# Side-chain changes in a minibinder against a Bacillales HNH nuclease domain protein

The target was an HNH nuclease domain-containing protein from Bacillales, possibly represented here by a single domain.

Target sequence: MTKTLQKRYKGCKAKLYKIQDMVFVPIHAQRHKTNLCFSQDICNYTADGRTKIHDNLKAINKNVLSSVMKRFIPYRTIEYNDNRISRFIAQYGKCAVTGIELGKSDWHCHHKKPYHLSRDDSYSNLIVLHESVHRLLHLKDAGKIKILVDVLQLNNKQIGKVNELRKQCNNYTI

Starting minibinder, 79 residues: SRMRREAMRLLRLLFTKKARVREEVRGNPELEREAEDLWRRFNAQVRDFVDAGGRISRRGLRELRRILRELNDVARRAQ

Predicted starting complex, target first:
Amino acid sequence: MTKTLQKRYKGCKAKLYKIQDMVFVPIHAQRHKTNLCFSQDICNYTADGRTKIHDNLKAINKNVLSSVMKRFIPYRTIEYNDNRISRFIAQYGKCAVTGIELGKSDWHCHHKKPYHLSRDDSYSNLIVLHESVHRLLHLKDAGKIKILVDVLQLNNKQIGKVNELRKQCNNYTI
Amino acid sequence: SRMRREAMRLLRLLFTKKARVREEVRGNPELEREAEDLWRRFNAQVRDFVDAGGRISRRGLRELRRILRELNDVARRAQ
């Protein structure tokens, strides 16, 4: 992207970067000119951090990534929205439990510790999950749990990951 | 029940094929749109099946079979 955009946003902590011919500007400035991606973990990293971002972005379908970056969740904080995008990129656009490649709308950015208890929108408290895995974290009926585990074909390692996430949101292990 | 067992078989099969086909259609916008529609319909079937405690109607089972046929067609055209 041109130096002109960097000068326009000079006073902002967010950084501009280019991904596959798209230009990204922080979300809070997006309504003015261009699409933005802002993350403290991504934008403020060293040169090594910028290299990691580039590698992850190459692995993600451009159309899905564009959709994710354009979507702003108005009832959530700016921190949540930025970390949601950063988490999606850090996970290569895949579910953290199953490795399923995520589409435009079949996933959730989940709080590990429930928001109402922690108020924690930090990167470390957020995780991107396929909608069926997210559903599995909150299900309480043993019959429904068994069905969904079977449909997802979860192995013991993946069930362990699900159980860790269930414990964090005060639900029993499966 | 025979319908429940068939539904479970189809859901497991579709889950496996869906992930594979998603990679095969990458870069082809028409096939990607078709696959995205199939994924949305598949996920709706999973939700309904789980919500119903593993029950499925004849209509639901027909929809799973249709999704499988359409996914196989998308896969064939991606090759």

The site on the target combined nonpolar side chains (I100, I147, L148, V151 and L152) with polar and charged ones, including N61, E101, R135, D150 and Q153. The binder met it with helices 1 and 2 and the loop between them. All structures and effects reported here came from computational prediction, and real binding may differ.

Each variant was compared with the parent sequence from which it was made, meaning the best design up to that point.

## 1. R40E/Q45E

Neither R40 nor Q45, both in binder helix 2, had a consistent contact with the target. Replacing them with glutamate left predicted binding essentially unchanged, and the starting design was retained. E40 only grazed target S105 and E45 found no partner, suggesting that both were peripheral.

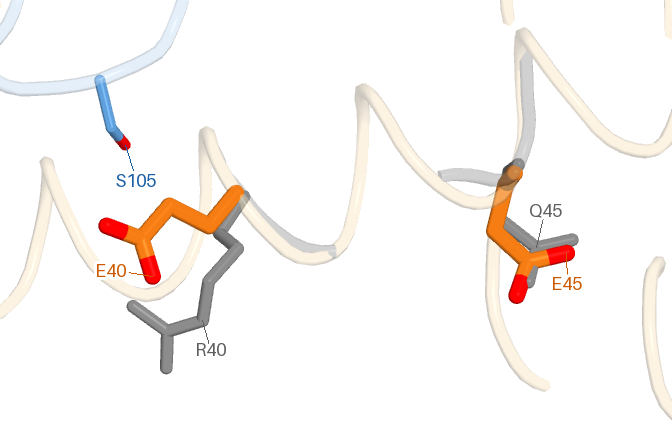
R40E/Q45E near target S105, with old side chains in gray, new ones in orange and target residues in blue. Only one of the repeated predictions is pictured each time, with dashes for its possible hydrogen bonds; the text goes by what most predictions agree on, which may be fewer bonds.

## 2. L11M/F15M

In binder helix 1, L11 rested against target V151, and F15 against target I100 and L152. Methionine at both positions was predicted to improve binding, and this variant became the parent sequence. Both methionines contacted target V151, and binder R4 reached target I147. Flexible nonpolar chains may have fitted this surface better, although neither change was tested alone.

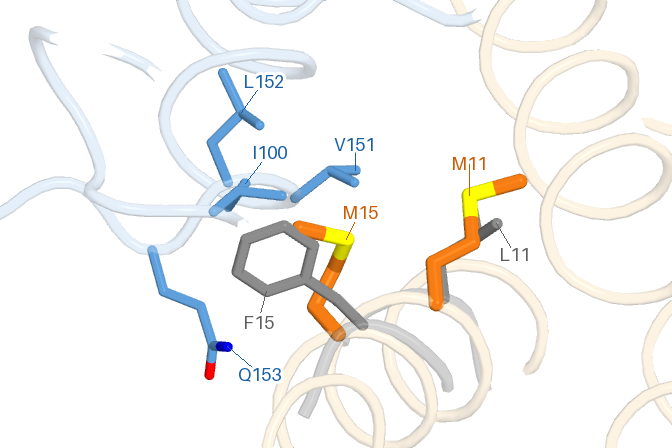
L11M/F15M with target I100, V151, L152 and Q153.

## 3. R40Q/V50E

Binder V50, in helix 2, lay against target K144 and L148, whereas R40 had no regular partner. The changes were predicted to impair binding severely and were discarded. Q40 brushed target S105, while E50 formed a salt bridge with target R135 and contacted L139, K144 and L148. The cost of burying a carboxylate beside leucines probably outweighed the new ion pair.

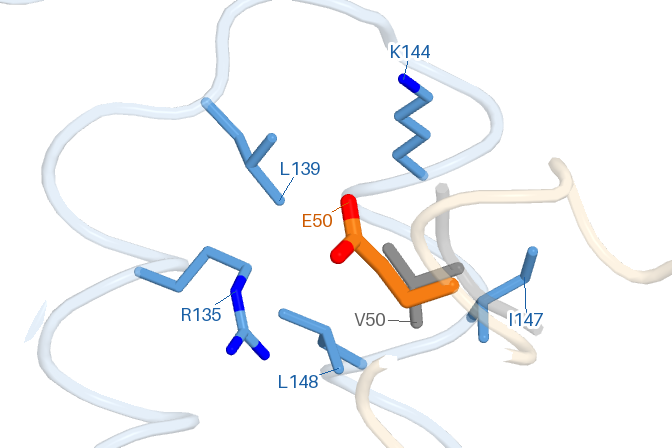
V50E among target R135, L139, K144, I147 and L148.

## 4. R12N/E36R

Binder R12 made a salt bridge to target D150 and a backbone hydrogen bond to Q153. Binder E36 hydrogen-bonded to the backbone of target K104, close to D106. This pair of changes impaired predicted binding and was dropped. N12 still touched target Q153 but lost both polar interactions, and R36 placed a positive charge near target K104. Either effect could have been responsible.

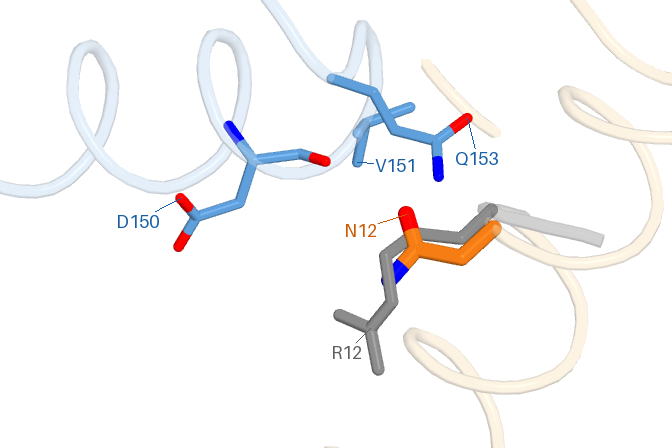
R12N beside target D150, V151 and Q153.

## 5. F49L/D51L

In binder helix 2, F49 contacted target I147 and D51 paired with target R135. Two leucines made no appreciable difference to predicted binding, so the parent sequence stayed. L49 preserved the I147 contact, suggesting that an aromatic ring was unnecessary. L51 lost the salt bridge, perhaps offset by its new backbone hydrogen bond to target K144.

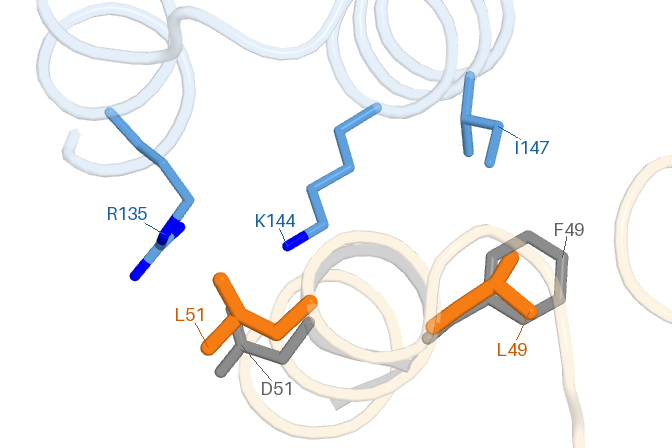
F49L/D51L with target R135, K144 and I147.

## 6. E32S/E36R

Both glutamates in binder helix 2 made hydrogen bonds, E32 to target N61 and E36 to the backbone of target K104. Their replacement was predicted to impair binding and was not kept. S32 no longer engaged the target, and R36 only skimmed target N61, N63 and V64. Binder R22 also lost its bond to the backbone of target E101. The missing hydrogen bonds were a plausible cause, but E36R was again not isolated.

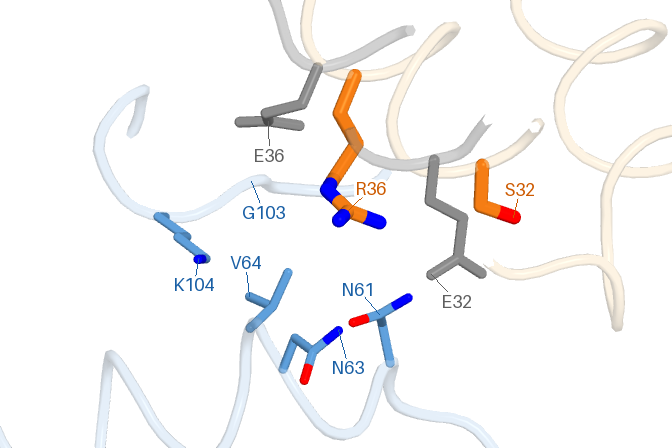
E32S/E36R near target N61, N63, V64 and K104.

## 7. R12Q/R26K

Binder R12 formed a salt bridge with target D150, as did loop residue R26 with target E101. Predicted binding was about the same after the changes, which were not adopted. Both bridges disappeared, and K26 made only glancing contact with target N61. Q12, however, hydrogen-bonded to the backbone of target D150 and kept the backbone bond to Q153, which may have compensated.

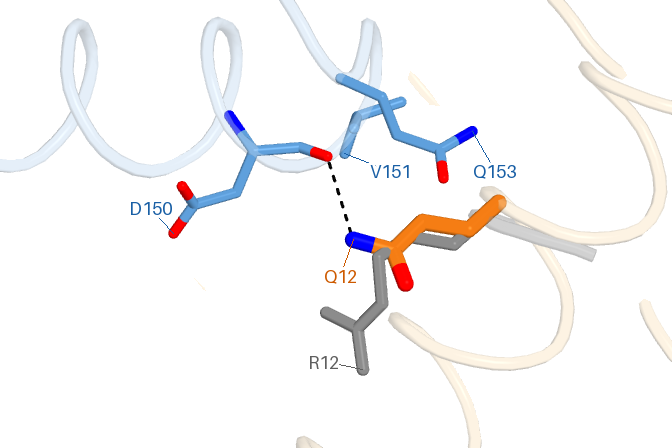
R12Q with target D150, V151 and Q153.

## 8. N43Y/F49L

Binder N43, in helix 2, lay against target E131, and F49 against target I147. The variant was predicted to bind much like the parent sequence, which was retained. Y43 contacted target H130 instead, and L49 again met I147. Position 43 apparently had room for a ring without needing one.

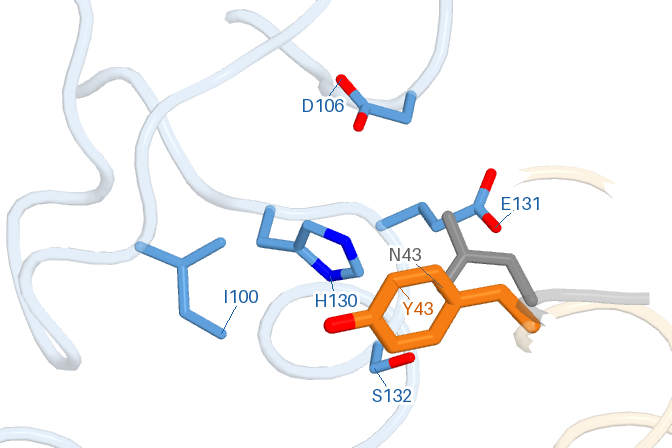
N43Y near target H130, E131 and S132.

## 9. R12K/R22M

In binder helix 1, R12 engaged target D150 and Q153, while R22 lay along target E101 and hydrogen-bonded to its backbone. No clear shift in binding was predicted, and neither change was carried forward. K12 lost the salt bridge but kept the backbone bond to Q153, and M22 scarcely reached E101. Binder K18 took over the bond to the E101 backbone, possibly cushioning the loss.

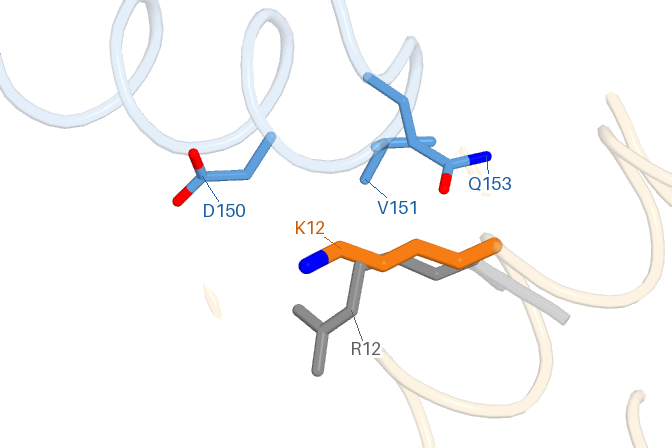
R12K beside target D150, V151 and Q153.

## 10. R4M/V50Q

Binder R4, in helix 1, touched target I147, and V50 sat against target K144 and L148. The prediction was for greatly impaired binding, and the variant was rejected. The binder could not be placed reliably, so no new contacts could explain the result. Together with variant 3, it hinted that even an uncharged polar group suited position 50 poorly, although R4M may have contributed.

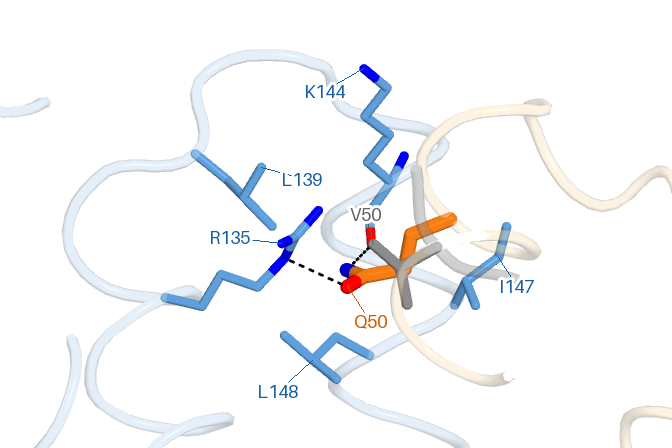
V50Q with target L139, K144, I147 and L148.

## 11. V21L/N43E

Binder V21, in helix 1, made no lasting contact with the target, while N43 touched target E131. The changes were neutral for predicted binding, leaving the parent sequence in place. L21 remained unengaged. E43 gained hydrogen bonds to target H130 and S132, but repulsion from the neighbouring E131 may have cancelled their benefit.

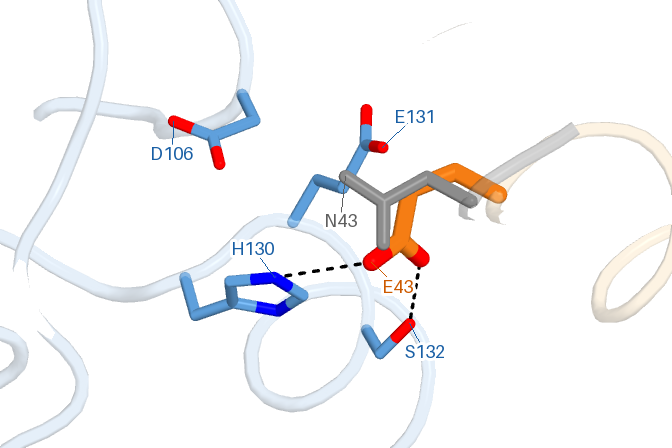
N43E near target D106, H130, E131 and S132.

## 12. R22F/V50E

Binder R22 hydrogen-bonded to the backbone of target E101, and V50 contacted target K144 and L148. These changes were predicted to impair binding sharply and were set aside. F22 lay against E101 without the hydrogen bond, while E50 again paired with target R135. As the change shared with variant 3, V50E was the likelier cause, presumably because it put charge against nonpolar surface.

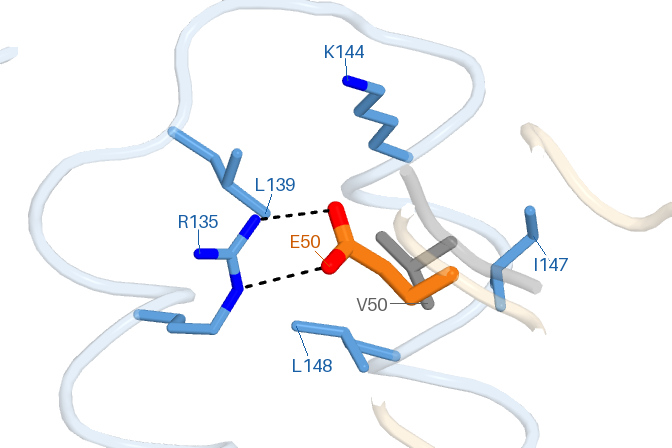
V50E beside target R135, K144 and L148.

## 13. R26Y/E32Q

Binder R26 paired with target E101, and E32 hydrogen-bonded to target N61. Predicted binding was impaired, so the parent sequence was kept. Y26 lost the salt bridge and only brushed target K58, whereas Q32 retained the N61 bond. Since lysine had been tolerated at position 26, losing the positive charge may have mattered. However, as in variant 6, E32 was also replaced and binder R22 lost its bond to the E101 backbone.

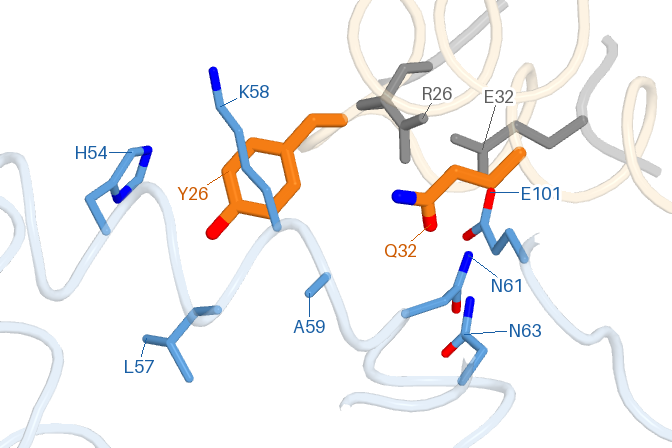
R26Y/E32Q with target K58, A59, N61, N63 and E101.

## 14. M11L/K18L

In binder helix 1, M11 contacted target V151 and K18 lay against target I100. Leucine at both positions was predicted to improve binding, making this the new parent sequence. The restored L11 still met V151, while L18 had no persistent target contact. Elsewhere, binder R12 gained a hydrogen bond to the backbone of target D150, and binder R22 reached target L102. Contacts at the changed positions did not explain the gain, though leucine may have stabilized the helix.

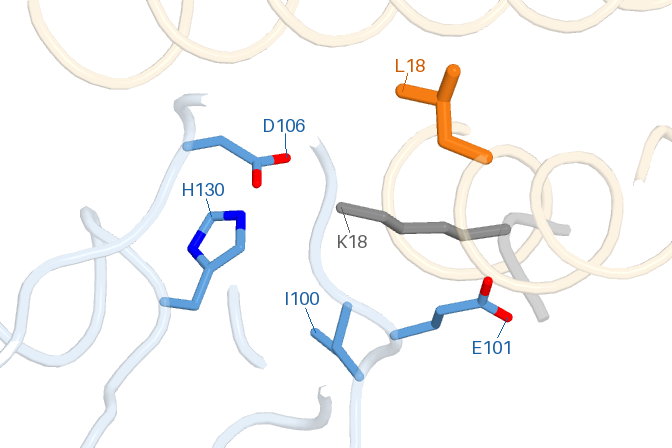
K18L near target I100, E101, D106 and H130.

## 15. L11Q/M15W

Binder L11 rested on target V151, and M15 now made only light contact with target I100, V151, L152 and Q153. Predicted binding remained level with that of the parent sequence, and the changes were not retained. Q11 kept the V151 contact. W15 spread across target T98, I100, H130 and L152 and hydrogen-bonded to the L152 backbone. Either these additions were worth little, or a polar glutamine beside V151 offset them.

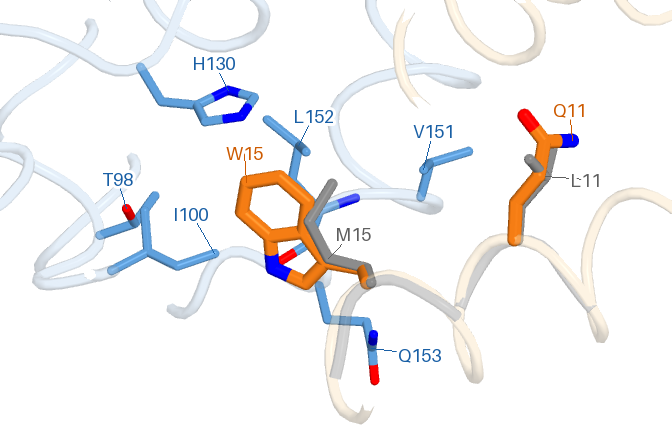
L11Q/M15W with target T98, I100, H130, V151 and L152.

## The resulting design and the target's preferences

Variant 14 was the best design overall, with a large predicted improvement in binding over the start. Because position 11 had returned to leucine, its net changes were F15M/K18L.

Final sequence: SRMRREAMRLLRLLMTKLARVREEVRGNPELEREAEDLWRRFNAQVRDFVDAGGRISRRGLRELRRILRELNDVARRAQ

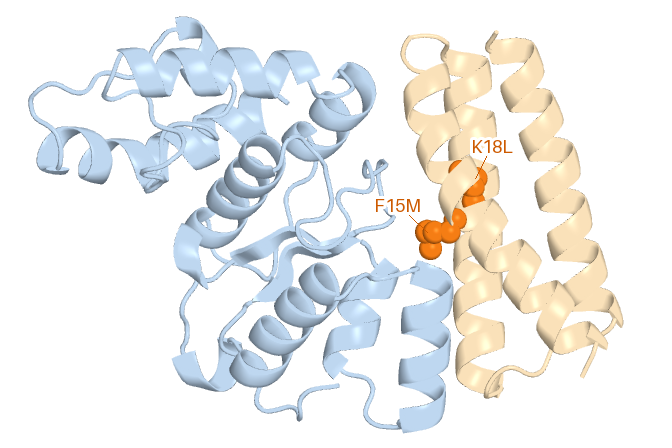
The final complex, with the target in pale blue, the binder in pale orange and the F15M/K18L side chains as orange spheres.

The predictions favored nonpolar binder side chains at the centre of the site: M8, L11 and V46 against target V151, W39 against target I100 and H130, phenylalanine or leucine at 49 against target I147, and V50 against target K144 and L148. Methionine at 15 combined with leucine at 18 was also favored, despite little direct contact.

Around this centre, the predictions favored polar partners. Binder position 12 accepted arginine, glutamine or lysine, all long side chains, and each preserved the backbone bond to target Q153. The best design also kept R22 and a positive residue at 26 near target E101, E32 bonded to target N61 and N63, and E36 bonded to the backbone of target K104. Individual salt bridges appeared replaceable, and extra contacts did not reliably help.

Although all changes were tested in pairs, the predictions argued against arginine at binder position 36, against replacing R26 and E32 together with neutral residues and, most strongly, against exchanging V50 for a polar residue such as glutamate or glutamine.